Mutating a nanobody against ArsD

The target is ArsD, the arsenical resistance operon transcriptional repressor from Enterococcus.

Target sequence: MIISYYVFDQIDDEELFIFKSLHEDFATKEFYNRTNVKKLETNLFILSNSIKPFIENSEIFELLRREDIKSLPIIEIDKQIVKIGNYLSLEELSELTGIGMSVQRKD

Starting nanobody, numbered sequentially along the chain: QLQLQESGPGLVKPSETLSLTCTVSGGSRNWGLYSNGWIRQPPGKGLEWIGHIVGNILLLYNPSLENRVTISVDTSKNQFSLKLSSVTAADTAVYYCARRRLRDRDSYHRGQGTLVTVSS

In silico complex, binder last:
């Protein structure tokens, strides 16, 4: 399973933070890959860093031409767009991956 | 050098909460750079992932453990802990704490392990 986030920039958003944390945690993905037939791969593409991944995906590029940056974020799973203009929630991301997820905040 | 040491009771009664602490010595004081977590090995079985806390905020856990897992961090004591609720005999295992630097694929550091037996 390949989860790809196409985002405008790295804004301070909780749902983006959750995906970025999974994206950067190779230990959790290694566990997933040992217990599942399909590997979990994650990509984070940031328009303000590079336009190349956005041009190379014709479906993403067409959305950007038509809707401008208001179409972002765009989320693909296995090369199929599943979300336009919104991030996946913690619950959606947990259900898709089969990984238990909880946000813990210290006060 | 980075070292991890598990501590906690070796015997827990069924239906109670298993509680373990990992004390970290060495390494960076910026715990936001790390994934800290727990794995276990039941007798005669392979290693089983319990969960990791990422950047002190996001708990990622083995869904087979359902909502029984809590991992917490106390950076002032250089510790993180595991609480596993509603234990049964199936939770008897050697428990290891572990740490990995985020964005690092090379290795993780693991403690020596501590046996926890769930028995009446």
């Amino acid at each position: 399973m390949i989860i790809s986030y196409y985002v405008f920039d790295q804004i301070d958003d909780e749902e983006l933070f959750i995906f970025k944390s999974l994206h950067e945690d190779f230990a959790t993905k290694e566990f997933y890959n040992r217990t599942n037939v399909k590997k979990l791969e994650t990509n984070l593409f940031i328009l303000s860093n590079s336009i190349k991944p956005f041009i190379e995906n014709s479906e993403i590029f067409e959305l950007l031409r038509r809707e401008d940056i208001k179409s972002l974020p765009i989320i693909e799973i296995d090369k199929q767009i599943v979300k336009i203009g919104n991030y996946l929630s913690l619950e959606e991301l947990s259900e898709l991956t089969g990984i238990g997820m909880s946000v813990q905040r210290k006060d | 050098q980075l070292q991890l040491q598990e501590s906690g009771p070796g015997l827990v009664k069924p239906s109670e909460t298993l509680s373990l602490t990992c004390t970290v010595s060495g390494g960076s004081r910026n715990w936001g750079l790390y994934s800290n977590g727990w794995i276990r090995q039941p007798p005669g079985k392979g290693l089983e992932w319990i969960g990791h806390i990422v950047g002190n905020i996001l708990l990622l856990y083995n869904p087979s453990l359902e909502n029984r897992v809590t991992i917490s961090v106390d950076t002032s004591k250089n510790q993180f802990s595991l609480k596993l609720s509603s234990v049964t005999a199936a939770d008897t295992a050697v428990y290891y704490c572990a740490r990995r630097r985020l964005r690092d694929r090379d290795s993780y550091h693991r403690g020596q392990g501590t046996l926890v037996t769930v028995s009446s």

Every structure and every verdict on binding here comes from a computed prediction, not a measurement.

1. Problem: Does the binder mutation I57V loosen the hold on the target? Solution: No, the predicted hold is about the same. In CDR2, either side chain rests against target F17, and the backbone hydrogen bond to target Q104 persists, so isoleucine's extra carbon seems dispensable. The template, meaning the best design so far and the basis for the next round, remains the starting nanobody.

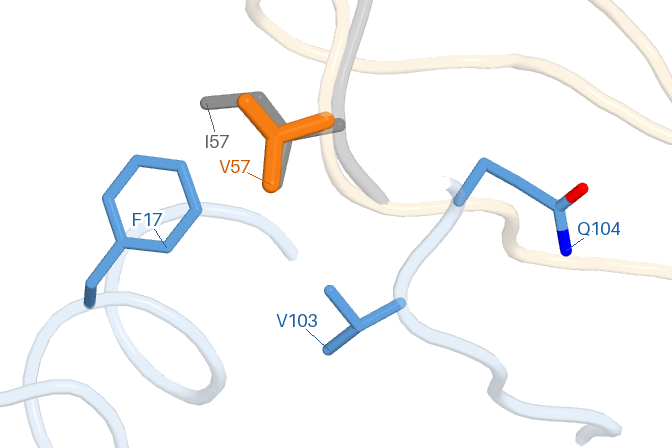
I57V beside target F17, V103 and Q104, with the old side chain in gray, the new one in orange and target residues in blue. In every panel, a dashed line is a polar contact in that particular model; the description keeps to bonds found in a majority of the models.

2. Problem: Does L60F hurt binding? Solution: No, it is predicted to help. This CDR2 leucine sits among target L22, T28, I99 and M101. Phenylalanine keeps those neighbors and also reaches target S21, suggesting that the ring better fills a largely hydrophobic pocket. L60F joins the template.

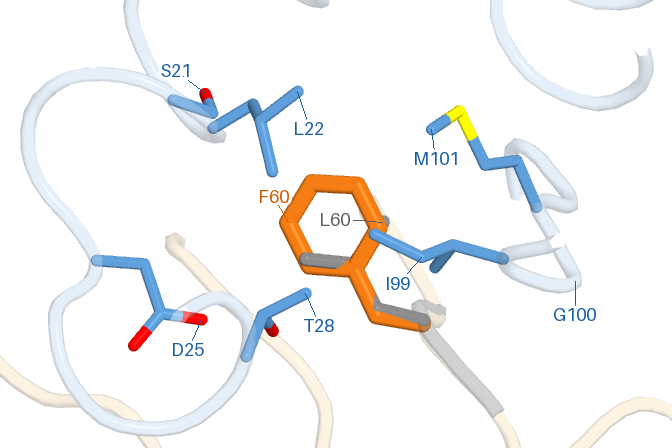
L60F among target S21, L22, T28, I99 and M101.

3. Problem: Does H52L improve recognition of the target? Solution: No, predicted recognition worsens. In CDR2, H52 hydrogen bonds to target D25 and T28 and lies against A27. Leucine touches only D25, and nearby binder residues lose contact with target F17 and D25. Its side chain cannot form hydrogen bonds, which probably matters at this polar spot. The template keeps H52.

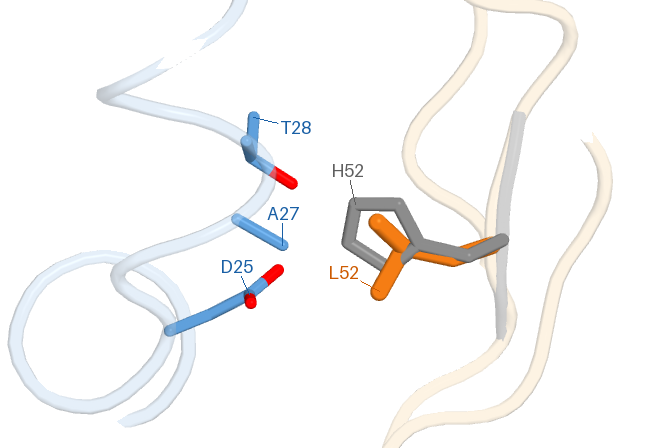
H52L with target D25, A27 and T28.

4. Problem: Is I57V+F60Q an improvement over the template? Solution: No, it is a large step backward in predicted binding. The nanobody can no longer be placed reliably, so its new contacts are unknown. Since I57V alone is neutral in round 1, the likely cause is polar glutamine replacing the ring beside target L22, I99 and M101. Neither mutation is kept.

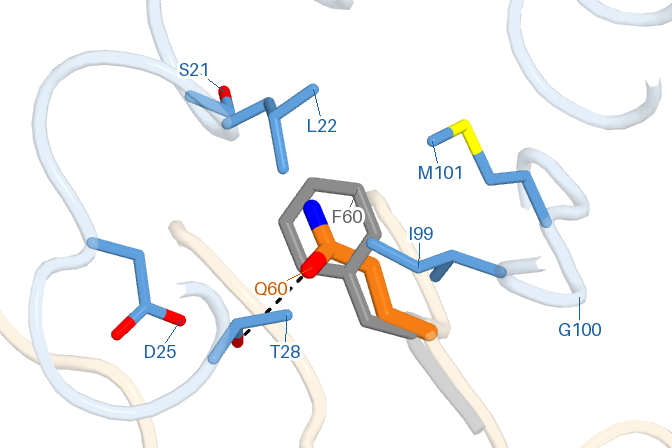
The F60Q site with target L22, T28, I99 and M101.

5. Problem: What does R103G+R105P do to affinity? Solution: It raises the predicted affinity. In CDR3, G103 gives up arginine's packing against target E24 but keeps the backbone hydrogen bond to it, while P105 takes over the contact with target F26. These contacts do not explain the gain, though glycine and proline may favor a suitable loop shape. The pair enters the template together.

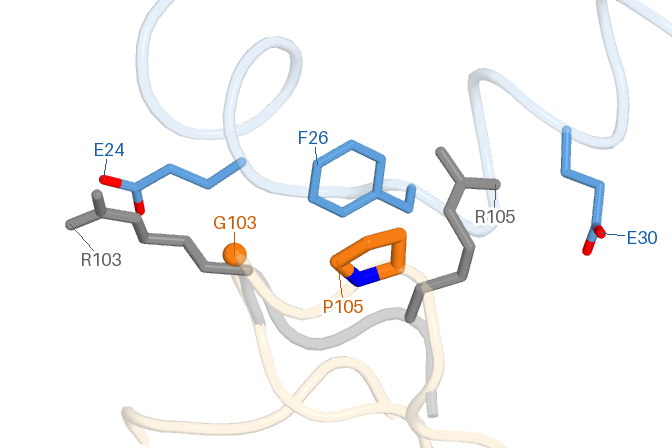
R103G+R105P near target E24, F26 and E30.

6. Problem: Does V54L+F60K+G103I+P105V weaken the binder's grip? Solution: Yes, the predicted grip is far weaker, and no trustworthy bound arrangement emerges. In the template, V54 touches target S21, F60 fills the pocket, and G103 and P105 meet target E24 and F26. Burying a charged lysine in that pocket is a plausible culprit, but the other mutations could contribute. All are discarded.

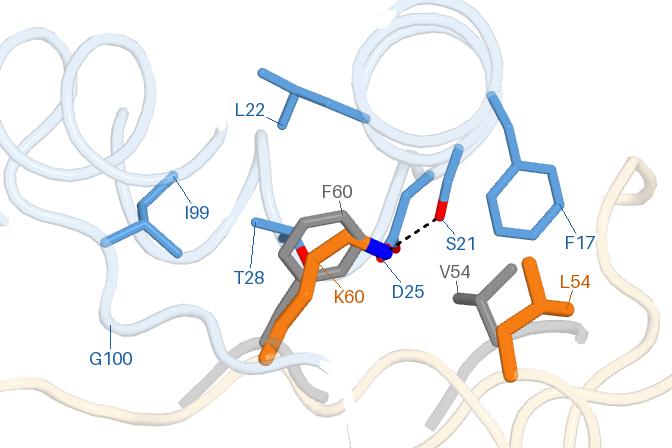
The V54L and F60K sites with target F17, S21, L22, T28 and I99.

7. Problem: Is L33K+G55K+N56E+I57V harmful to binding? Solution: No, modelled binding improves. Where glycine has no lasting contact, K55 lies along target F17, hydrogen bonds to S21 and forms a salt bridge with E24. Binder N56 only grazes target Q104, whereas E56 pairs with target K106. Binder position 33 stays off the interface and V57 preserves the old contacts, so the new charge pairs are the likeliest explanation, though neither is tested alone. The whole set is carried forward.

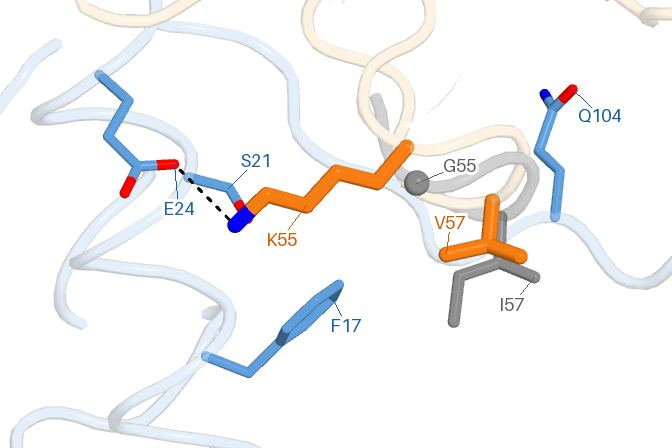
G55K and I57V beside target F17, S21, E24 and Q104.

8. Problem: Does L58F bring better recognition of ArsD? Solution: No, computed recognition declines. Leucine rests on target F17 and I18, and phenylalanine extends to S21 and V103 as well. However, binder V57 loses target F17, and binder F60 loses target D25. The ring may be crowding its neighbors out of position, and the template keeps L58.

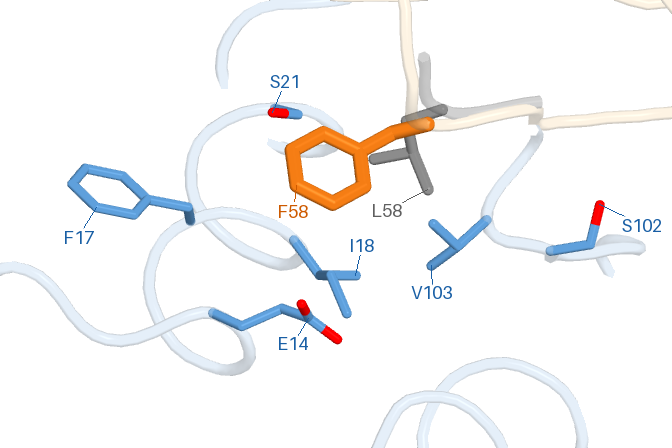
L58F among target F17, I18, S21 and V103.

9. Problem: Does K33D+K55R+R100Q+Y108E outdo the template? Solution: No, predicted binding is on par. R55 retains target F17 and the E24 salt bridge but drops the hydrogen bond to S21. In CDR3, Q100 trades a salt bridge with target E30 for a hydrogen bond to the A27 backbone. E108 just brushes target F31, and binder position 33 still has no stable partner. Gains and losses may cancel, or all may be small. The template stands.

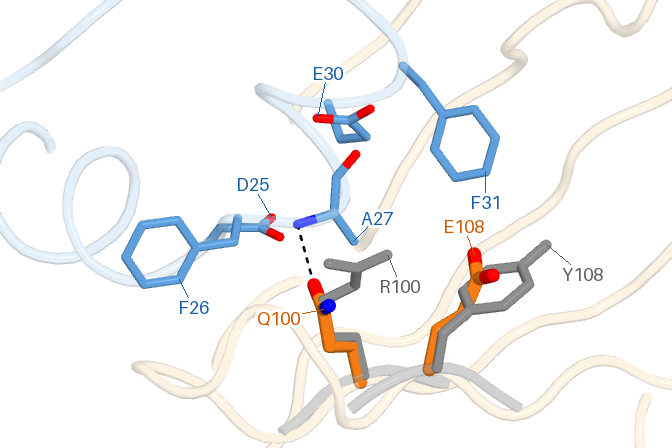
R100Q and Y108E near target F26, A27, E30 and F31.

10. Problem: How does V57Y+L58K affect affinity? Solution: It sharply reduces the expected affinity. Both positions keep their contacts around target F17, I18 and Q104, but binder K55 loses its hydrogen bond to target S21, and binder R100 leaves target A27. These shifts hardly explain so large a drop. A charge against hydrophobic F17 and I18, tyrosine's bulk, or both may be responsible. The pair is dropped.

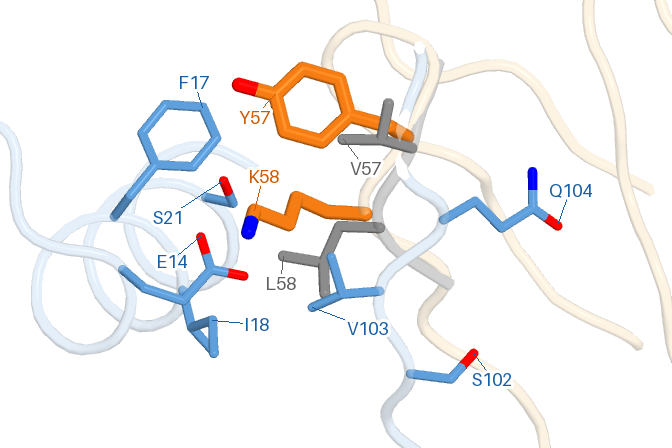
V57Y+L58K beside target F17, I18, S21 and Q104.

11. Problem: Does R29I reduce the hold on ArsD? Solution: No, the modelled hold is essentially unaffected. Neither arginine nor isoleucine makes lasting contact from this CDR1 position, which probably explains why such different chemistry matters so little. The template retains R29.

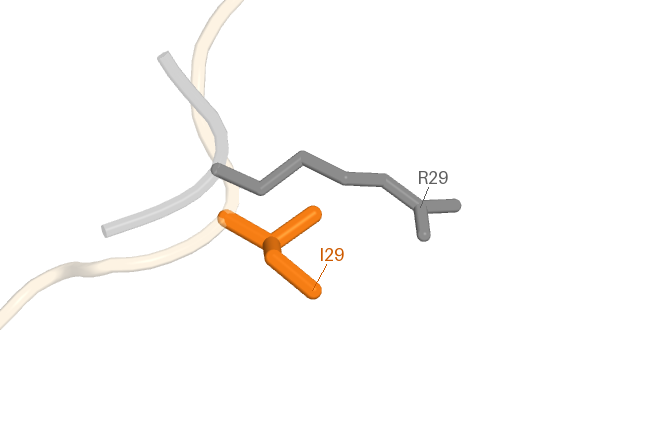
R29I, with no target residue close enough to be drawn.

12. Problem: Does R100G impair binding? Solution: No, predicted binding benefits. Glycine surrenders arginine's contacts with target F26 and A27 and its salt bridge to E30. Meanwhile, binder H52 gains a hydrogen bond to target T28, and binder Y108 settles against target A27. Removing the long side chain may let these neighbors fit better, outweighing the lost charge pair. R100G joins the template.

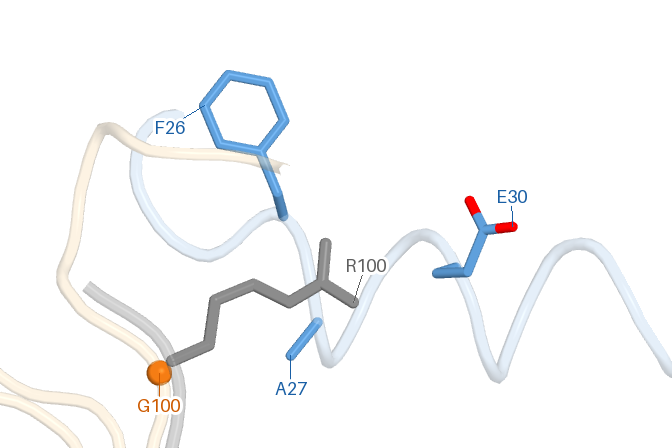
R100G near target F26, A27 and E30.

13. Problem: Does K55R+E56G+V57I+F60S sharpen recognition? Solution: No, predicted recognition is far worse. S60 merely skims the pocket, G56 loses the salt bridge to target K106, and R55 lacks the hydrogen bond to target S21. I57 keeps its contacts, but binder L58 slips off target F17, and new contacts elsewhere with target S21 and Q104 apparently cannot compensate. The emptied pocket is a likely contributor, though it is not isolated here. The template is unchanged.

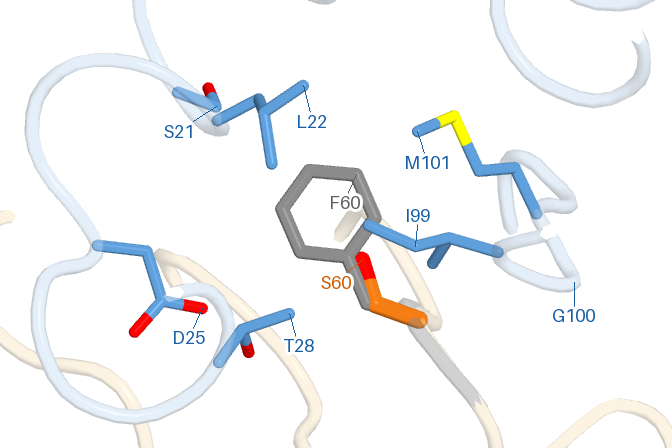
F60S among target L22, T28, I99, G100 and M101.

14. Problem: Is L58V a step up from the template? Solution: No, the two are level in predicted binding. Valine keeps target F17 and I18 and adds S21. Binder V54 also gains that serine, while binder K55 loses its hydrogen bond to it. A smaller aliphatic side chain seems to fit where the ring of round 8 does not. L58 stays.

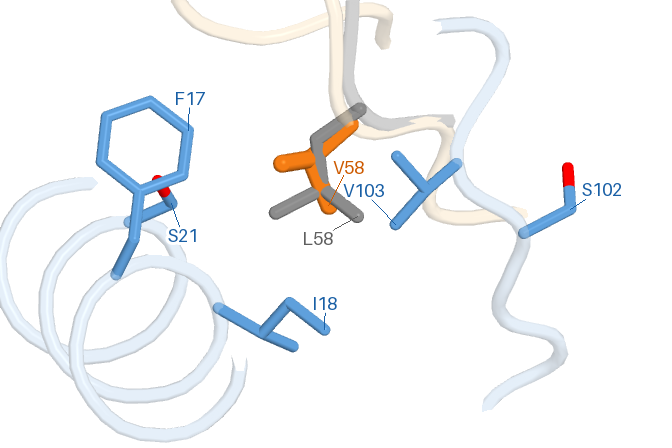
L58V beside target F17, I18 and S21.

15. Problem: What happens to affinity with K55A+F60Y? Solution: It is predicted to fall. Alanine loses the bonds to target S21 and E24 and scarcely reaches F17. Tyrosine preserves the pocket contacts and adds hydrogen bonds to the backbone of target I18 and L22. The cost could come from losing lysine, burying a hydroxyl, or both, and neither mutation is kept.

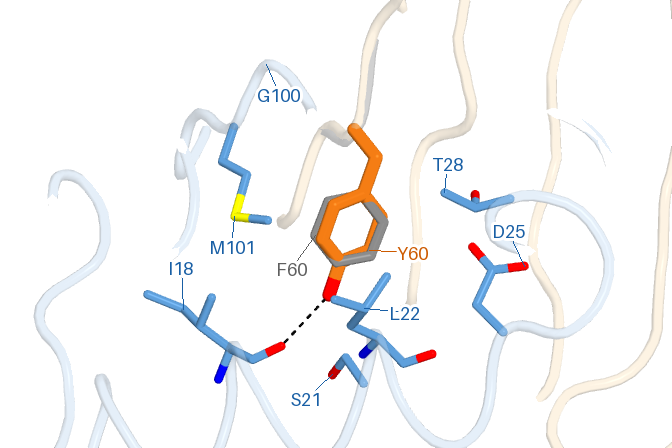
F60Y among target I18, S21, L22, T28 and M101.

16. Problem: Does L59T loosen the binder's grip? Solution: No, the computed grip is much the same. Threonine loses leucine's packing against target S102 and Q104 but keeps the backbone hydrogen bond to S102. Along this target strand, the backbone pairing appears to matter more than this side chain. The template keeps L59.

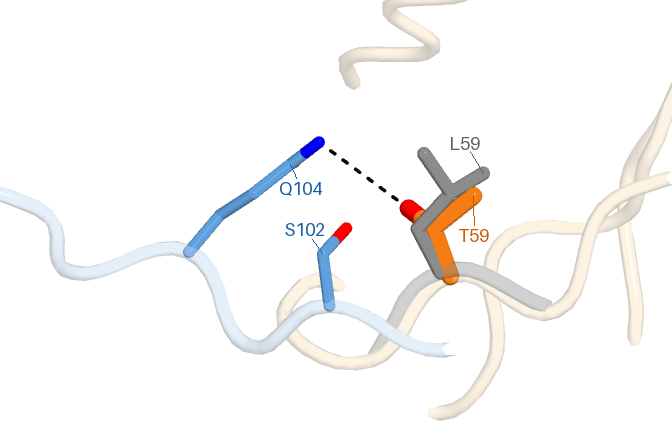
L59T alongside target S102 and Q104.

17. Problem: Does F60N+Y108V hurt binding? Solution: Yes, predicted binding suffers greatly. Within the pocket, N60 retains only target I99. Binder H52 also loses target A27 and its hydrogen bond to T28, although binder L58 gains target V103. Since V108 still meets target A27 and F31, the small, polar asparagine is the stronger suspect. Both mutations are discarded.

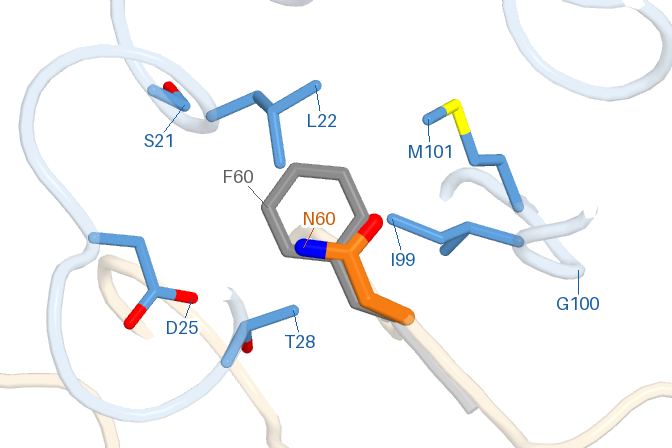
F60N among target L22, T28, I99 and M101.

The best design is the template from round 12, which carries L33K+G55K+N56E+I57V+L60F+R100G+R103G+R105P. It is predicted to bind far better than the starting nanobody, with a confidently modelled interface.

Final sequence: QLQLQESGPGLVKPSETLSLTCTVSGGSRNWGKYSNGWIRQPPGKGLEWIGHIVKEVLLFYNPSLENRVTISVDTSKNQFSLKLSSVTAADTAVYYCARGRLGDPDSYHRGQGTLVTVSS

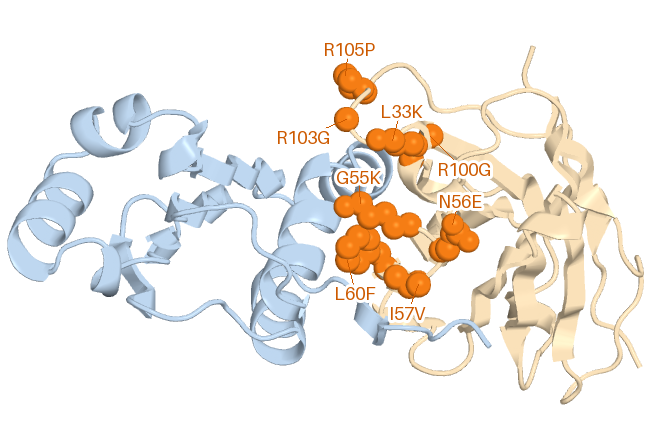
The final complex, with the target in pale blue, the binder in pale orange and side chains that differ from the start as orange spheres.

For a binder to ArsD, the predictions favor an interface built around CDR2. They prefer phenylalanine at binder position 60, in the pocket lined by target L22, T28, I99 and M101, and hydrogen-bonding histidine over leucine at binder position 52. Modest aliphatic side chains suit binder positions 57 and 58, against target F17 and I18, while the backbones of binder residues 57, 59 and 61 pair with target Q104, S102 and G100.

Around that core, the predictions appear to favor a positive charge at binder position 55 for target E24 and a negative one at 56 for target K106, although these arrive together. In CDR3, they favor glycine at 100, and glycine at 103 combined with proline at 105.

They argue against an aromatic ring at binder position 58, and against tyrosine at 57 combined with lysine at 58. Above all, they discourage small, polar or charged replacements for binder F60: every variant with glutamine, lysine, serine or asparagine there, always alongside other mutations, is predicted to bind far worse.